**The target** is chorismate mutase, a bacterial protein, and this is the sequence used: MNSIKHIQNALDELDAEVQTILANWDIPLNEKDNLMLPILQQKKVLTQTLEDLTYLKNNPPKPNQPCGISKYRND
The starting design is a 90-residue minibinder: SPEARRVLASLRALIAAMQSFPPYVHTEIFQPAKEQAKRNLRRLKASGKLDPEDVDMLIEALESGSPEALEEAGRLAKELLAEVEAEEAS

The predicted pose of the binder on its target:
Amino acid sequence: MNSIKHIQNALDELDAEVQTILANWDIPLNEKDNLMLPILQQKKVLTQTLEDLTYLKNNPPKPNQPCGISKYRND
Amino acid sequence: SPEARRVLASLRALIAAMQSFPPYVHTEIFQPAKEQAKRNLRRLKASGKLDPEDVDMLIEALESGSPEALEEAGRLAKELLAEVEAEEAS
């Protein structure tokens, strides 16, 4: 599923940016925290998205039914 | 700006993923990512890092989820990303 690849690529880019920030000696530690917080928040939501897409890949939705993400629904 | 580059790159990936699904699926799978992307875009608009009209168009496309709106938003995000990357290379 191409959607999984798109989200994985975005996560890899976020991880690379965190490593770049951590490796930068010119950024004070408290400022590193401020720069990384929005990256980590985006990573969290994209990770959840990737998990849901993986579930749908393994459990394709049936026609005429909501896709139903099992961790939130009884289907 | 590194923030703008990051936000636009993630937005392109999200739009590409959403284009693989009809709009009624977007609320179950992509809603948290859409909300974070909208927050990030609003922050860039407020700090003057992106043109307000471009930000509003991108947000409307995410809210609409229509194939036409996502296609246009993908082209705009690609153009904006290229501009930001050119600025950072100079």
Every structure and every verdict on binding below was computed, not measured in an experiment.

## Step 1: P32→T

The replacement P32→T, in the binder's second helix, brought a predicted loss, so the starting design remained the parent sequence. P32 sat at the edge of the interface, making only slight contact with the target's V45. With threonine there, the model no longer placed the complex with confidence, so no new contacts can be read. So small a contact does not explain the loss. The change may have acted through the helix itself, since proline is much more rigid than threonine, but that is a guess.

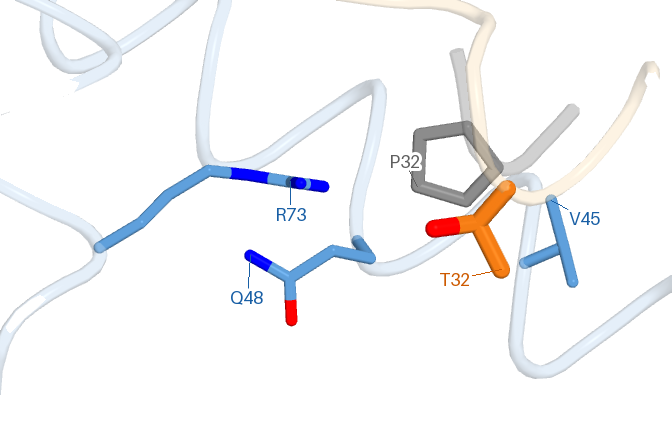
P32→T near the target's V45, Q48 and R73, with the old side chain in gray, the new one in orange and the target's residues in blue. Each close-up shows one of several predicted models, with close polar atoms joined by dashes; only those that persist from model to model count as bonds in the text.

## Step 2: A17→D

A17→D, in the binder's first helix, is expected to hurt binding, and the parent sequence was kept. A17 is a small residue that rested against the target's S3 and I7. With aspartate, the complex could not be modelled reliably, so the fate of those contacts is unknown. One plausible reason is size: alanine fits closely against S3 and I7, and a larger side chain may not have room. Aspartate also brings a negative charge close to the greasy I7.

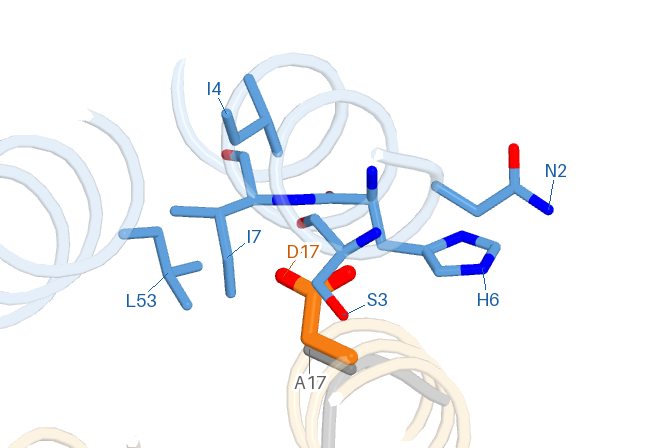
A17→D laid onto the earlier design's pose, with the target's S3, I7 and L53 among the residues drawn.

## Step 3: A17→L

The same position was changed again, this time to leucine, and A17→L gave a large predicted loss. The parent sequence did not change. Leucine is greasy, so it might seem a natural partner for the target's I7, yet the modelled complex again lacked a trustworthy arrangement. Because leucine carries no charge, charge cannot be the whole story at this position. Bulk beside S3 and I7 is the likelier problem, though without a reliable pose this remains an inference.

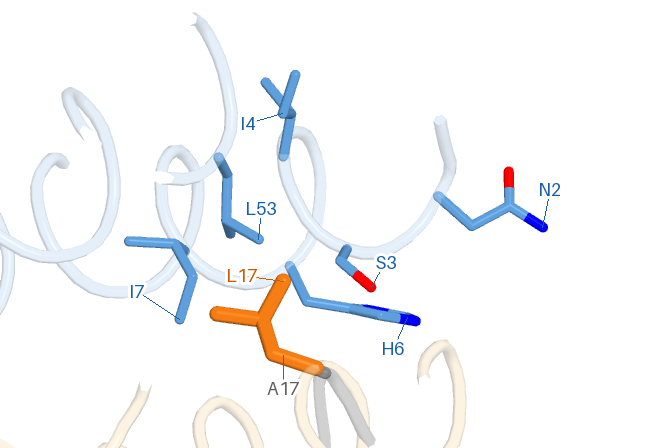
A17→L laid onto the earlier design's pose, with the target's S3, I7 and L53 among the residues drawn.

## Step 4: Q36→W

Predicted binding was reduced by Q36→W, in the binder's second helix, and the parent sequence carried on as before. Q36 lay against the target's V45, close to the polar Q41 and Q42. Tryptophan offers far more greasy surface, which could in principle suit a valine, but the model did not settle on a dependable pose. Perhaps the large ring system was too big for a place that a medium-sized polar side chain had filled.

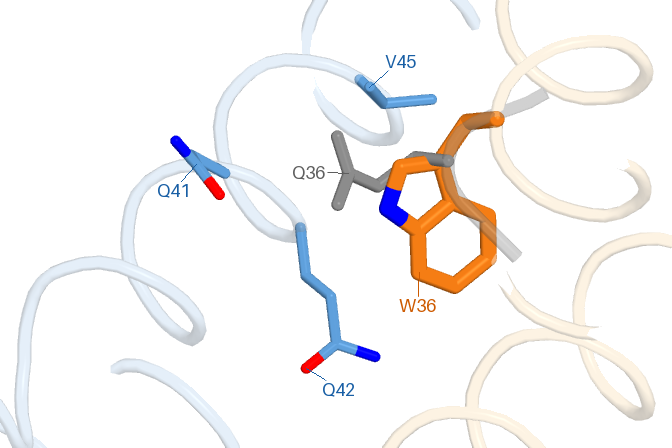
Q36→W beside the target's Q41, Q42 and V45.

## Step 5: A9→M + E28→D

Two replacements were made together, A9→M in the first helix and E28→D in the loop between the helices, and the pair is predicted to bind more weakly. Neither was kept. A9 had made only slight contact with the target's E13. E28 had lain against C67 and I69, and its side chain had hydrogen-bonded to the backbone of G68. No reliable contacts emerged for either new residue. Aspartate is shorter than glutamate and may not have reached as far, but the pair was tested only as a pair, so the loss cannot be assigned to one of them.

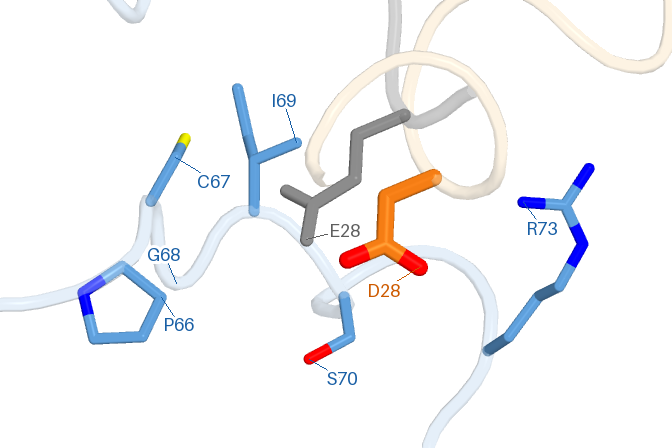
E28→D in the binder's loop, near the target's C67, G68, I69 and S70.

## Step 6: F30→W

F30→W, at the start of the binder's second helix, came out as a predicted loss, leaving the parent sequence in place. F30 had been nestled against the target's T49 and L53. Both phenylalanine and tryptophan are aromatic and greasy, so the general character of the side chain was preserved. What changed most was size, and tryptophan may have been too large for the space. The model gave no firm pose to confirm this.

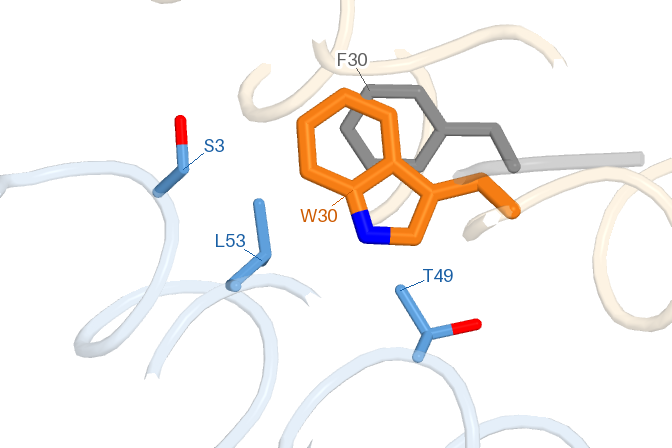
F30→W laid onto the earlier design's pose, with the target's S3, T49 and L53.

## Step 7: R6→K + Q36→N

With R6→K in the first helix and Q36→N in the second, the predicted loss was large, and the parent sequence stayed the same. R6 had done two jobs: it lay along the target's L14 and I39, and it formed a salt bridge with E17. Q36 had touched V45. Lysine keeps the positive charge and asparagine keeps the polarity, but asparagine is shorter than glutamine and lysine lacks arginine's broad, flat end group. Either difference might matter. The new pose was too uncertain to show which one did.

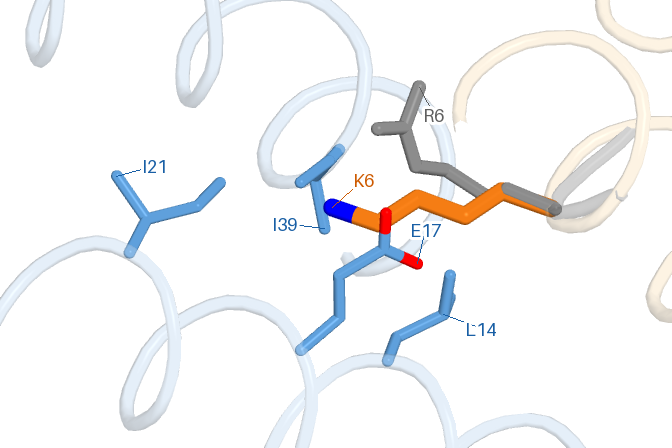
R6→K laid onto the earlier design's pose, with the target's L14, E17, I21 and I39.

## Step 8: P2→H + A17→N

P2→H, near the start of the first helix, was combined with A17→N, and together they are predicted to bind much more weakly. The parent sequence was retained. P2 had only grazed the target's E17, while A17 had rested on S3 and I7. The modelled complex gave no dependable contacts for histidine or asparagine. Asparagine is larger than alanine, so crowding at position 17 would again fit, but the part played by P2→H cannot be separated out.

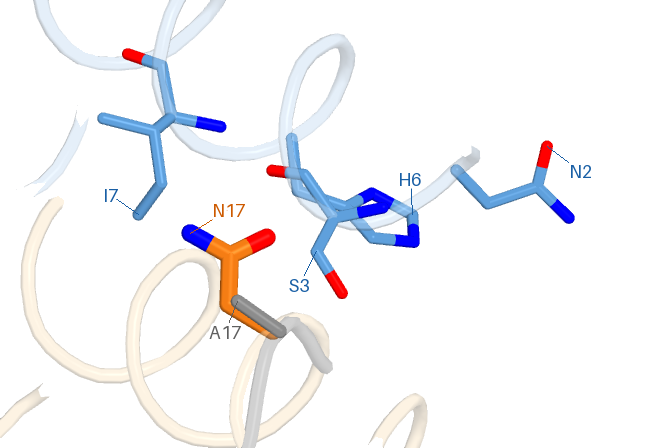
A17→N laid onto the earlier design's pose, with the target's N2, S3, H6 and I7.

## Step 9: A9→R

A9→R, in the first helix, brought a large predicted gain and became part of the parent sequence. The alanine had scarcely met the target's E13, whereas the arginine formed a salt bridge with it. Opposite charges attract, and that is the likeliest reason for the improvement. There were shifts elsewhere too: the binder's E28 now hydrogen-bonded to the backbone of S70, while R5 lost its salt bridge with E17. The predicted gain came despite that lost contact.

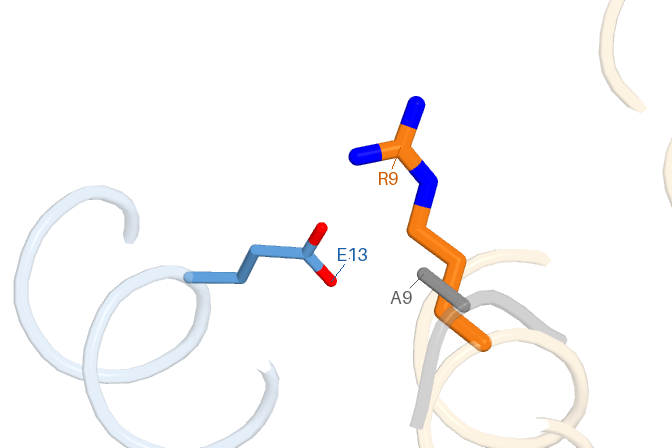
A9→R facing the target's E13.

## Step 10: S20→E + E28→D

S20→E, at the end of the first helix, and E28→D, in the loop, were added to the new parent, and predicted binding improved. Both were carried forward. S20 had shared one hydrogen bond with the target's S3. E20 hydrogen-bonded to both the side chain and the backbone of S3, lay against it, and formed a salt bridge with K57. D28 gave up the contacts with C67 and the backbone of S70 and settled beside K71.

A negative residue near K57 makes sense by charge, and so does one near K71, but the two replacements were not tested apart. Nearby, A13 now touched I7, P23 touched N74 and Y24 touched L56, while A16 and A17 drew back from the target.

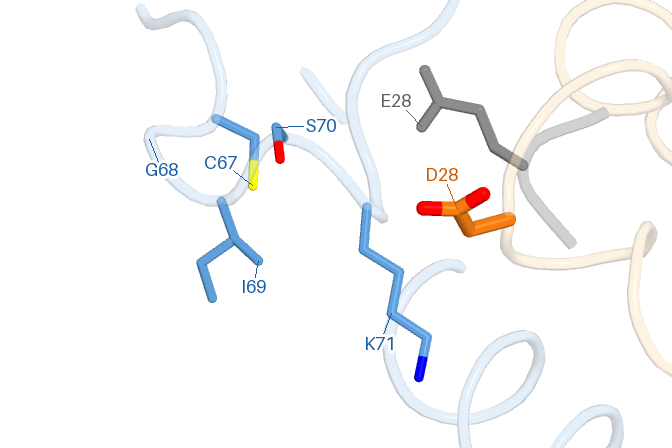
E28→D in the binder's loop, near the target's C67, S70 and K71.

## Step 11: R9→E + A13→I

R9→E and A13→I, both in the first helix, led to a large predicted loss, and the parent sequence kept R9 and A13. R9 had held a salt bridge with the target's E13; E9 had no lasting contact with the target. Two negative charges repel, which probably accounts for at least part of the loss. I13 still touched H6 and I7, as the alanine had, so its own effect is unclear. E20 also stopped resting against S3, and N40 lost its hydrogen bond to Q42.

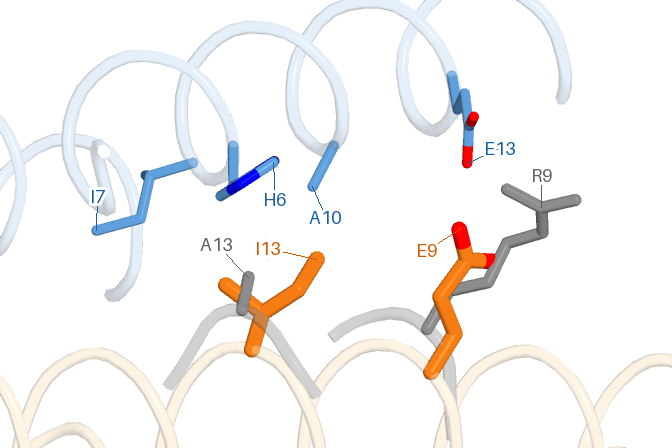
R9→E and A13→I, with the target's H6, I7, A10 and E13.

## Step 12: R6→K + A17→T

R6→K returned, now alongside A17→T, and the pair is expected to hurt binding badly. The parent sequence was not altered. R6 still bridged to the target's E17 and lay on L14 and I39, while A17 by now had only light contact with S3, I7 and L53. The model offered no reliable view of the replacements. Lysine's charge alone may not make up for arginine's wider contact surface, but threonine is also bulkier than alanine, so the blame cannot be divided.

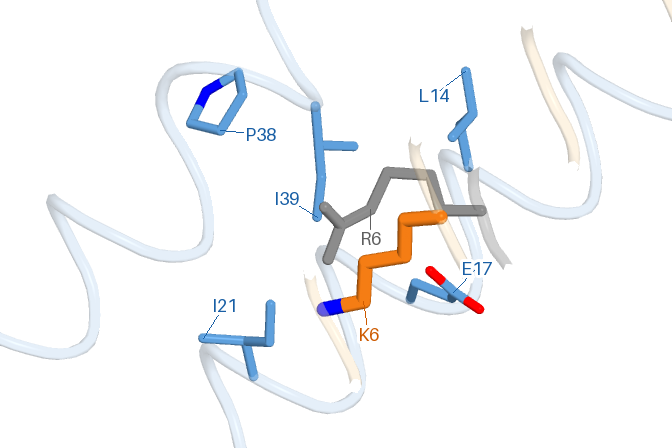
R6→K near the target's L14, E17, P38 and I39.

## Step 13: A16→F

After A16→F, in the first helix, predicted binding was essentially unchanged, and the replacement was not carried forward. A16 had only brushed the target's S3 and H6. The phenylalanine made a fuller contact with H6, as one might expect from a larger aromatic side chain. That extra contact brought no predicted benefit, and the contacts do not show why. A new touch on the target is not automatically worth something.

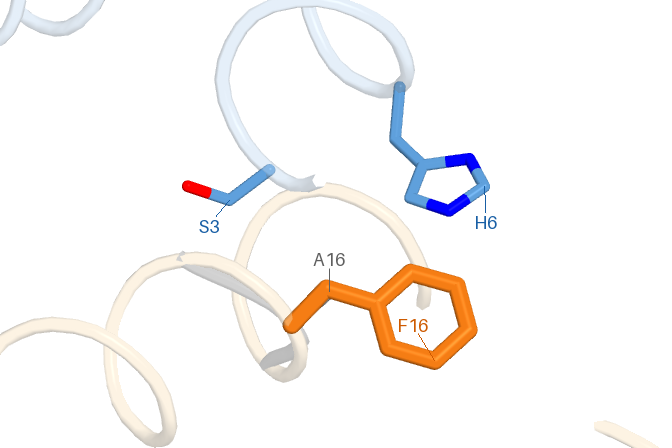
A16→F beside the target's S3 and H6.

## Step 14: Y24→T

Y24→T, in the loop, is predicted to bind more weakly, so the parent sequence kept its tyrosine. Y24 had reached four target residues, L56, Y72, R73 and N74, and T24 held none of them steadily. Threonine is much smaller and has no aromatic ring, which probably explains the loss of that broad contact. The binder also shifted: A16 and A17 moved back onto the target, while A13 let go of H6 and I7, and E20 lost its hydrogen bond to the S3 side chain.

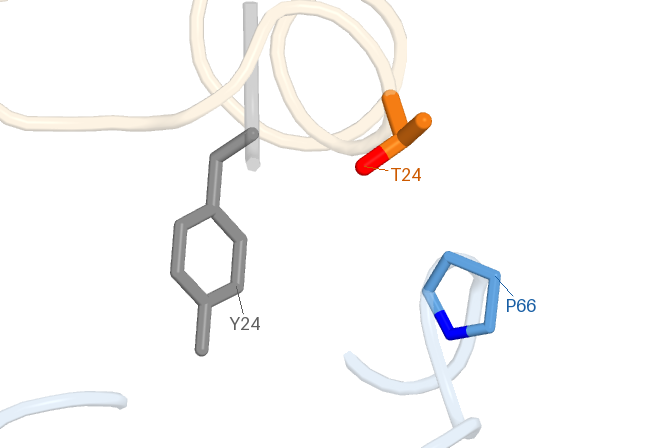
Y24→T, with the old binder laid onto the new pose and the target's P66 drawn.

## Step 15: R6→F + A13→V

R6→F and A13→V, both in the first helix, produced a large predicted loss, and neither was kept. F6 still lay against the target's L14 and I39 and added contact with E17 and V18, but it could not form the salt bridge R6 had made with E17. Losing that charge pairing is a likely contributor. V13 moved from H6 and I7 to L46, so it may share the blame. R5 picked up a salt bridge with E17, yet the overall prediction was still much worse.

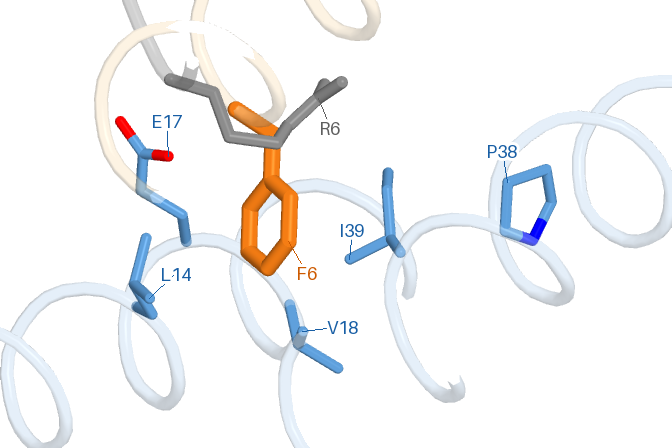
R6→F near the target's L14, E17, V18 and I39.

## Step 16: E20→D + D28→F

E20→D and D28→F were tried together, and the result was a predicted loss that left the parent sequence as it was. D20 stayed against the target's S3 and kept the hydrogen bond to its backbone, but lost the one to its side chain and the salt bridge with K57. Aspartate has the same charge as glutamate on a shorter side chain, so reach is a reasonable explanation. F28 no longer sat beside K71 and only skimmed D52 and C67. Either change could have contributed.

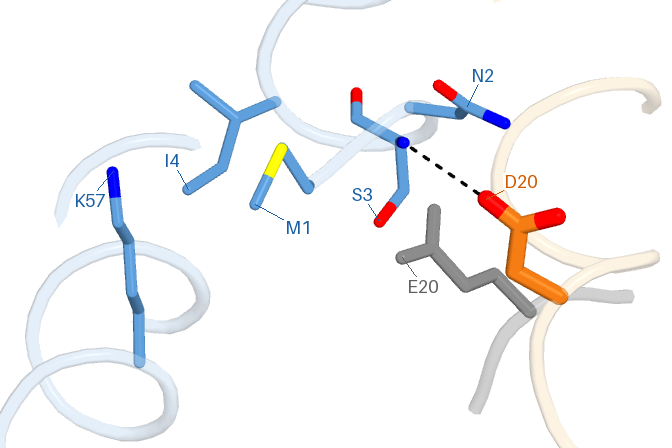
E20→D near the target's S3 and K57.

## Step 17: I29→A

I29→A, in the loop, reduced predicted binding, and isoleucine was retained in the parent sequence. I29 had filled a wide patch made by the target's D52, L53, L56, K71 and Y72. A29 made only faint contact with T49, D52 and I69. The simplest inference is that alanine is too small to cover this largely greasy patch. E20 also lost its salt bridge with K57, and P23 its contact with N74, though Y24 gained one with P61.

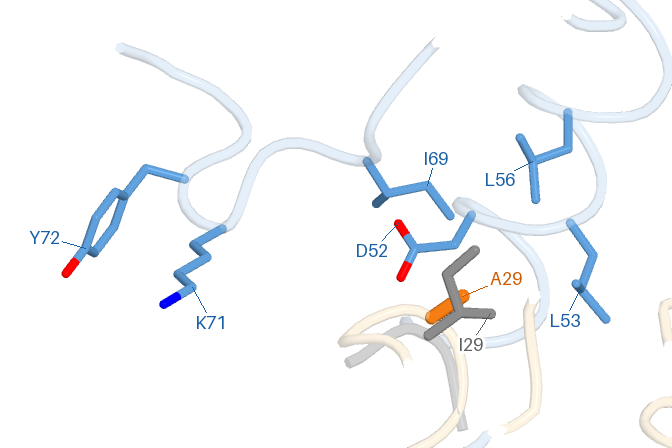
I29→A near the target's D52, L53, L56, K71 and Y72.

## Step 18: E20→P

E20→P, at the end of the first helix, is expected to hurt binding, and the parent sequence again stayed put. The glutamate's hydrogen bonds to the target's S3 and its salt bridge with K57 all disappeared, leaving P20 with a faint touch on S3. Proline has neither the charge nor the polar side chain to replace them. R9 lost its salt bridge with E13 as well, so the damage was not confined to one position.

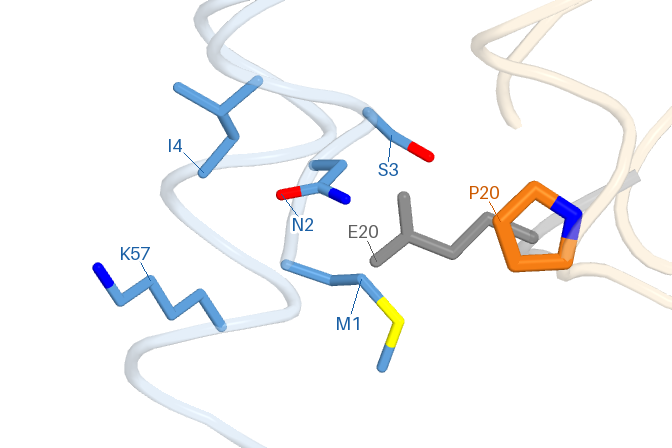
E20→P near the target's S3 and K57.

## What this target wants from a binder

The best design overall was the one reached at step 10, which carries A9→R, S20→E and E28→D. It is predicted to bind far more tightly than the starting design: SPEARRVLRSLRALIAAMQEFPPYVHTDIFQPAKEQAKRNLRRLKASGKLDPEDVDMLIEALESGSPEALEEAGRLAKELLAEVEAEEAS

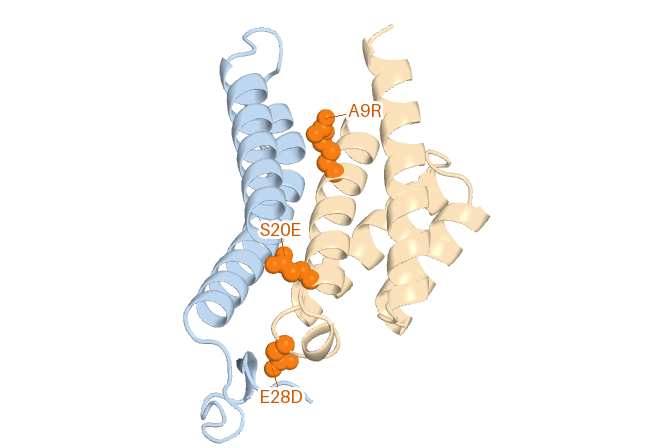
The whole final complex, with the target in pale blue, the binder in pale orange and the side chains that differ from the start as orange spheres.

The predictions favor matching charges along the first helix. Position 9 wants a positive side chain facing the target's E13: arginine brought a large predicted gain on its own, while glutamate was part of a large loss. Position 6 seems to want arginine, which pairs with E17 and also covers L14 and I39. Lysine and phenylalanine both fared much worse there, though always with a second replacement. At position 20, glutamate suits S3 and K57. Proline alone was predicted to be worse, and so was the shorter aspartate, tested together with another change.

The loop and the start of the second helix favor greasy and aromatic contact. I29 covers the patch around L53 and L56, Y24 spans L56 to N74, and F30 sits on T49 and L53. Cutting the first two down to small side chains, or enlarging F30 to tryptophan, lowered predicted binding.

Position 17 is best left as alanine, since all four larger residues tried there did worse, two of them in pairs. Q36 also looks better unchanged against V45. Position 28 remains open: aspartate appeared in both a losing pair and a winning one, so its value seems to depend on its surroundings or its partner.